A lone glutamate stood among the leucines and alanines on the helical side of this binding site, across from a run of strand and loop. It belonged to a 3-hydroxylacyl-ACP dehydratase from Pseudomonadota, and the sequence used may be just one domain of that protein.

The target sequence was: MKAASPQLNHEAICRLLPHAGAMCLLEAVVEWDEQAIRCRAISHRAPDNPLRNTTGLPALSALEYGAQAMAVHGALLADAGPPRAGFLAAVRNLRVHRTELDDLNADLDITARSVMSDRNSSIYDLEVSAEGEPVLSARATVILQTEDDPT

The starting design, a 63-residue minibinder, was: GSYTIEDPILLRDPLDGDSRLPLELFPLDPPDDDNRRRSLLRPTYTHDGVVTEDSQTVTVRED

Folding the sequences together gives this model.
């Protein structure tokens, strides 16, 4: 049973992530439950987006948006437990539907749906879109920082 | 244009909170008869102001 599906604003998201300032990429959690999280972002239009290179903002940068969505989802699921850092370790079935993000006027919609999780890792199906137009999809593996041995 | 990266992408643990992981894809050759080409994927890791790169070659198929 899902307890609640509250929206989170940018400030609340950034408190859950190790990122600060312009590297905190997500604008809102729109909804979430034990299986999935849906987020919105506007930072692809920000000139100070740290993922920009000399030619713009590559669409592969959407993987970092996905990684932050999955990290937020893990933090929300671990509400009462100790926080565990994680990182994006593997990406499979990666399909990319455009080259750049910086010419998108619409907000990004990021959905991460849990496929499998165990104590130290989670697998998600990731989809990023803008106004229903696909940007990127993949199956992603997040590895959680191993806690010290139980003592 | 649409494309598929046909190999798994493997990424390293950035080891601390200041590292970031921009992903860039660099074509290495022109597409073949099946619209496939080799490309270099270069994730970068920044730690204490030092940038390091890890790279892997992937097959990219353009749709």
């Amino acid at each position: 049973m899902k307890a609640a599906s509250p929206q989170l604003n940018h400030e609340a998201i950034c408190r859950l992530l190790p990122h600060a300032g312009a590297m905190c990429l997500l604008e809102a959690v729109v909804e979430w439950d034990e299986q999935a999280i849906r987020c919105r972002a506007i930072s692809h239009r920000a000139p100070d987006n740290p993922l920009r290179n000399t030619t713009g903002l590559p669409a592969l940068s959407a993987l970092e948006y996905g990684a932050q969505a999955m990290a937020v989802h893990g933090a929300l699921l671990a509400d009462a437990g100790p926080p565990r850092a994680g990182f994006l370790a593997a990406v499979r079935n990666l399909r990319v539907h455009r080259t750049e993000l910086d010419d998108l006027n619409a907000d990004l919609d990021i959905t991460a749906r849990s496929v499998m999780s165990d104590r130290n890792s989670s697998i998600y199906d990731l989809e990023v879109s803008a106004e229903g137009e696909p940007v990127l999809s993949a199956r992603a593996t997040v590895i959680l920082q191993t806690e010290d041995d139980p003592t | 244009g649409s494309y598929t990266i046909e190999d798994p992408i493997l990424l390293r643990d950035p080891l601390d909170g200041d590292s970031r992981l921009p992903l860039e894809l660099f074509p290495l050759d022109p597409p073949d008869d099946d619209n496939r080409r080799r490309s270099l994927l270069r994730p970068t890791y920044t730690h204490d102001g030092v940038v390091t790169e890890d790279s892997q070659t992937v097959t990219v198929r353009e749709d």

Every structure here was computed, and every effect came from a prediction of interface quality, with nothing measured. Each variant was compared with its parent, the best design up to that point.

At the start, binder residues Y3, I5, I9 and L11 made backbone hydrogen bonds with target V96, L94, V91 and A89, respectively. Binder D13 and P14 leaned on target F87, while binder residues 20 to 25 lay across a patch that included target M23, P50, L51, L60 and L63.

The first variant was L10->A + R20->P, and predicted binding was weaker. Binder position 10 only grazed the target with either side chain. Binder R20 had rested against target M23 and P50, whereas proline kept M23 and traded P50 for E64, the helical glutamate. Contacts from binder D13 to target F87 and binder L25 to target L60 also disappeared. Proline may have suited that strand poorly, but the two changes could not be separated.

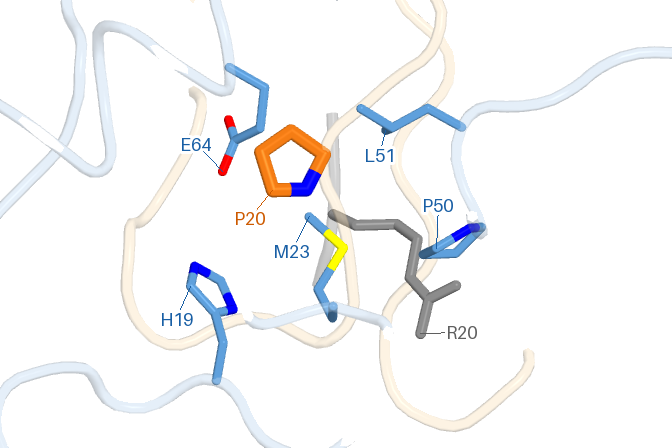
The R20->P change near target H19, M23, P50, L51 and E64, with the old side chain in gray, the new one in orange and target residues in blue. In every panel, a dashed line is a polar contact in that particular model; the text goes by what most predictions agree on, which may be fewer bonds.

P14->L was predicted to impair binding severely. The binder's proline had sat against target F87, and with leucine the complex could not be modelled reliably. Leucine is hydrophobic too, so the likelier loss was the proline ring's restraint on the loop.

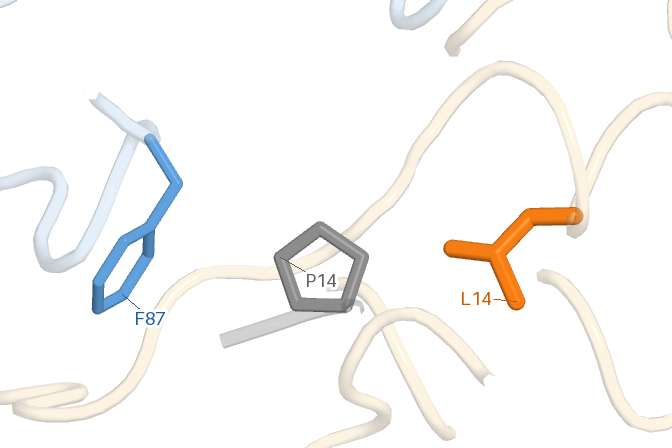
P14->L beside target F87, with the variant laid onto the parent's pose.

L11->F left predicted binding about the same. Phenylalanine kept the leucine's contacts with target L88 and A89, including the backbone hydrogen bond, and also reached V91. There seemed to be room for a larger hydrophobic group but no reward for it, and leucine stayed.

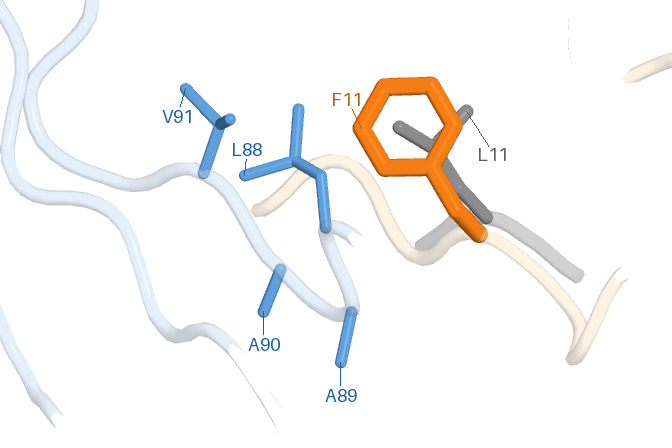
L11->F with target L88, A89, A90 and V91.

With Y3->M + P8->L, predicted binding was far weaker. Binder Y3 had lain against target V96 and paired with its backbone, while binder P8 only brushed target V91 and R92. The variant had no dependable pose to inspect. Losing the aromatic ring, the stiffness of proline, or both could have unsettled this stretch.

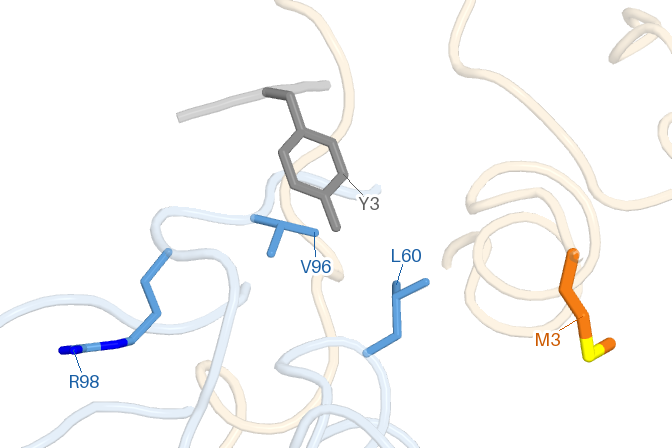
Y3->M near target L60, V96 and R98, with the variant superimposed on the parent's pose.

D13->H + L23->H was expected to enhance affinity. Binder D13 had touched target F87, but histidine moved against L88 and made a backbone hydrogen bond with it. Nearby, binder L15 gained a backbone bond to target G86 and contact with G86 and F87. At binder position 23, histidine kept target L60, gave up L63 and picked up L51, P58 and S61. The longer run of backbone pairing was a plausible source of the gain, though neither change was tested alone. This variant became the parent.

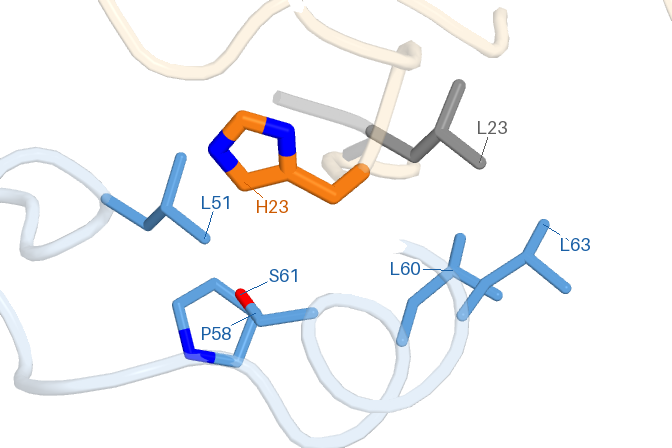
L23->H among target L51, P58, L60, S61 and L63.

Next came D16->M, and predicted binding was stronger. The binder's aspartate had merely skimmed target P18, A85 and G86, whereas methionine settled against L17, P18 and A71. Binder L15 shifted too, leaving target G86 and F87 for M70. A flexible, nonpolar side chain may have suited this greasy corner better than a carboxylate, and the methionine was carried forward.

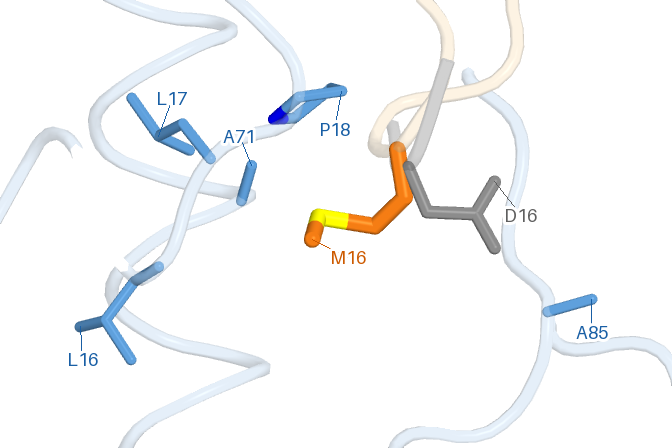
D16->M with target L16, L17, P18, A71 and A85.

L10->P was computed to be strongly unfavorable. Both side chains made only glancing contact with target A89 and A90, so direct contacts explained little. Elsewhere, the binder gained some contacts around target V91 and N93 but lost others with L60, M70 and the side of the N53 region. Position 10 lay between two binder residues that paired with the target's strand, and proline, with its restricted backbone and missing amide hydrogen, may have strained that segment.

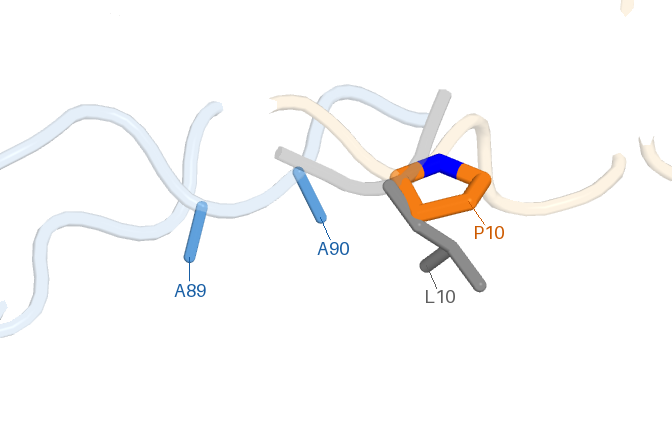
L10->P next to target A89 and A90.

M16->D + P43->K made no appreciable difference to predicted binding. Aspartate gave up the methionine's contacts with target L17, P18 and A71 and rested on A85, while binder position 43 had no lasting contact either way. Undoing the earlier gain might have been expected to cost something, and the contacts did not explain why it did not. The parent was kept.

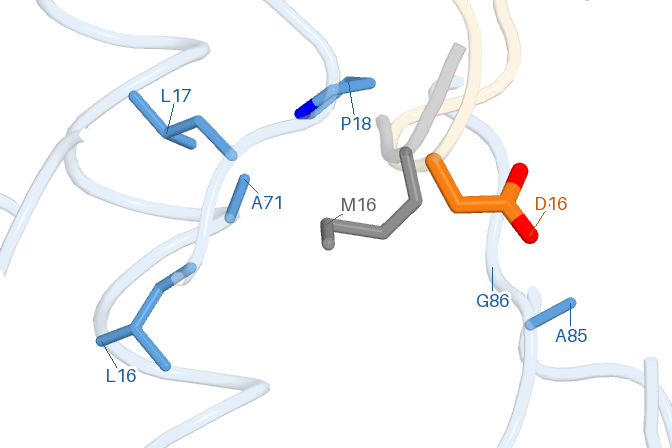
M16->D near target L16, L17, P18, A71, A85 and G86.

G17->A was computed to be neutral. Like the binder's glycine, alanine only brushed target P18 and H19. Binder D18 gained a hydrogen bond to target H19, and binder R20 reached target L51, without a net benefit. The loop apparently had room for a methyl group, but glycine remained.

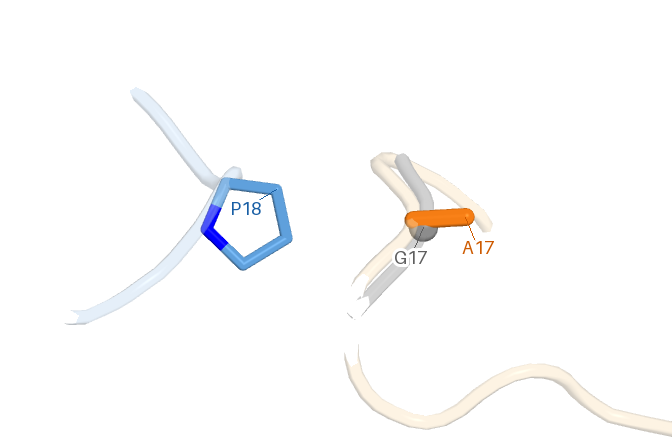
G17->A beside target P18.

P22->Q + H23->L was predicted to improve binding. Binder P22 had been barely within reach of target L60 in this parent, and glutamine lay against L51. Binder H23 had hydrogen-bonded to the backbone of target L51 and touched L51, P58 and S61, whereas the restored leucine returned to L60 and L63. Farther off, binder H13 gained a hydrogen bond to target E64. The pair may have divided the work well, with glutamine covering L51 while leucine met the two helical leucines. Both changes entered the new parent, so the credit was shared.

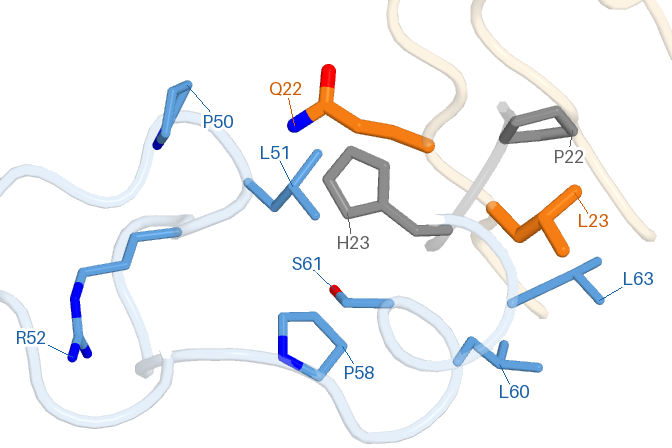
P22->Q + H23->L with target P50, L51, R52, P58, L60, S61 and L63.

On this parent, M16->D + P43->K again left predicted affinity essentially unchanged. Binder M16 now rested only on target L17, and aspartate replaced that with faint contacts to P18, A85 and G86. Binder K43 found no steady partner. The methionine stayed, although it seemed to contribute little here.

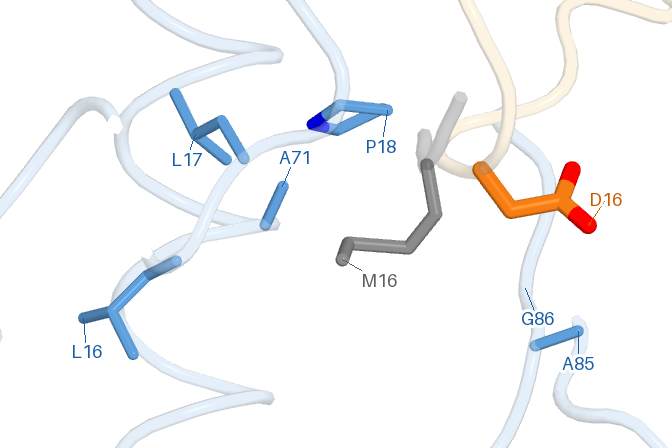
M16->D shown with target L16, L17, P18, A71, A85 and G86.

For M16->D + F26->T, predicted binding was also similar to the parent's. Aspartate exchanged target L17 for A85, and neither side chain at binder position 26 held on to the target. Binder D63 formed a salt bridge with target R95 as binder T4 lost contact with it. Unless the accompanying changes had masked a loss each time, the methionine's advantage was not a robust one. Neither change was adopted.

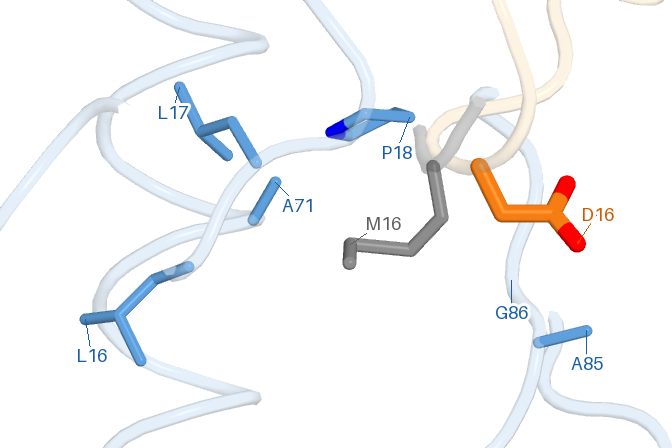
M16->D from this variant, near target L16, L17, P18, A71, A85 and G86.

L15->S + L23->H was expected to reduce affinity sharply. Binder L15 had nestled among target A67, G86, F87 and V142, with a backbone hydrogen bond to G86. Serine lost all of this and only grazed A85 and Q145, and binder H13 lost its bonds to target E64 and L88. Histidine at binder position 23 still touched target L60 and L63 and had been tolerated before. That pointed to serine, probably too small and polar for the pocket, as the main cause, though no variant isolated it.

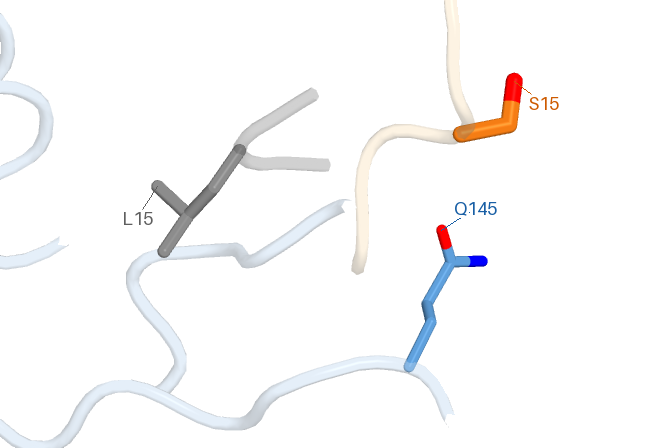
L15->S near target Q145, with the parent binder laid onto the new pose.

P8->E + N35->G had no clear effect on predicted binding. Binder P8 had leaned on target R92, and glutamate kept that contact, added A90 and formed a salt bridge with R92. Binder position 35 made no steady contact. An exposed ion pair often gains little over staying hydrated, which may be why the parent was not displaced.

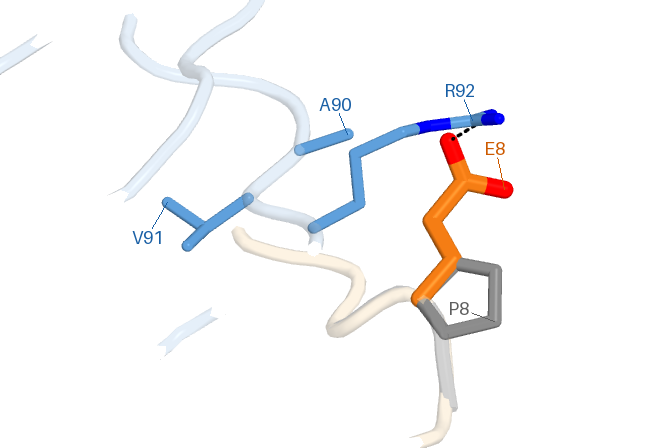
P8->E with target A90, V91 and R92.

P8->E + D29->E was likewise computed to be neutral. Binder E8 again touched target A90 and R92, this time without the salt bridge, and binder position 29 stayed uninvolved. The ion pair thus looked unreliable, and proline, though retained, did not look essential.

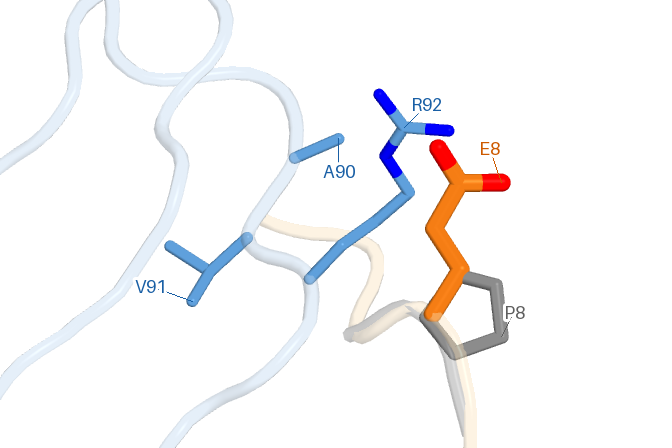
P8->E from this variant, beside target A90, V91 and R92.

With L10->V + H13->K, predicted binding held level. Valine, like the binder's leucine, hardly touched the target. Lysine preserved the histidine's backbone bond to target L88, turned the hydrogen bond with E64 into a salt bridge, and lay along E64 and A67. Either residue seemed able to partner the glutamate, and the parent stood.

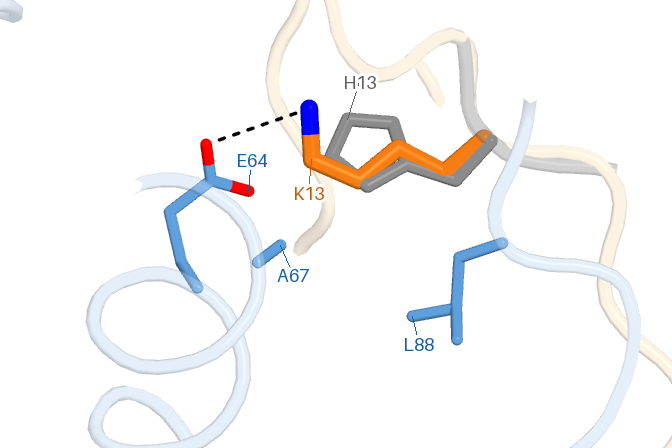
H13->K with target E64, A67 and L88.

S55->T was expected to leave affinity where it was. Neither residue in this binder loop had lasting contact with the target, so the extra methyl group presumably had nothing to act on, and it was not kept.

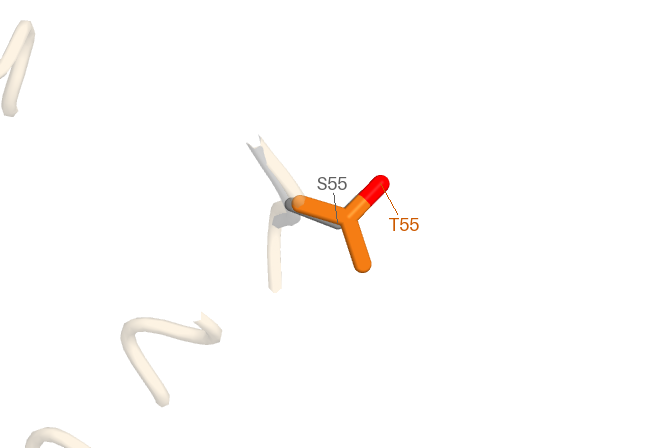
S55->T, with no target residue close enough to be drawn.

The best design overall carried D13->H + D16->M + P22->Q, with leucine back at position 23. Its predicted binding was far stronger than the starting design's, and its interface was modelled with confidence.

Its sequence was: GSYTIEDPILLRHPLMGDSRLQLELFPLDPPDDDNRRRSLLRPTYTHDGVVTEDSQTVTVRED

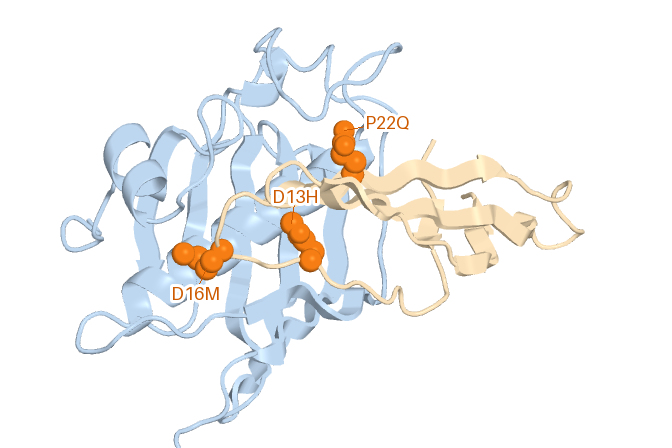
The whole final complex, with the target in pale blue, the binder in pale orange and side chains that differ from the start as orange spheres.

Taken together, the predictions favored an extended binder segment pairing its backbone with the target from V96 to G86, through binder Y3, I5, I9, L11, H13 and L15. They favored hydrophobic side chains along it, with leucine or phenylalanine at 11 and leucine at 15 for the pocket formed by target A67, F87 and V142. Position 13 suited histidine or lysine, either able to bond with target E64. On the neighboring patch, the preferred set was binder R20 over target M23 and P50, Q22 against target L51, and L23 against target L60 and L63. Methionine at binder position 16 was a less certain asset.

The predictions argued against proline at binder position 10 and leucine in place of P14. On the weaker evidence of paired changes, they also argued against serine at 15, proline at 20 and the loss of Y3. An added charge facing target R92, or changes away from the interface, brought no predicted gain.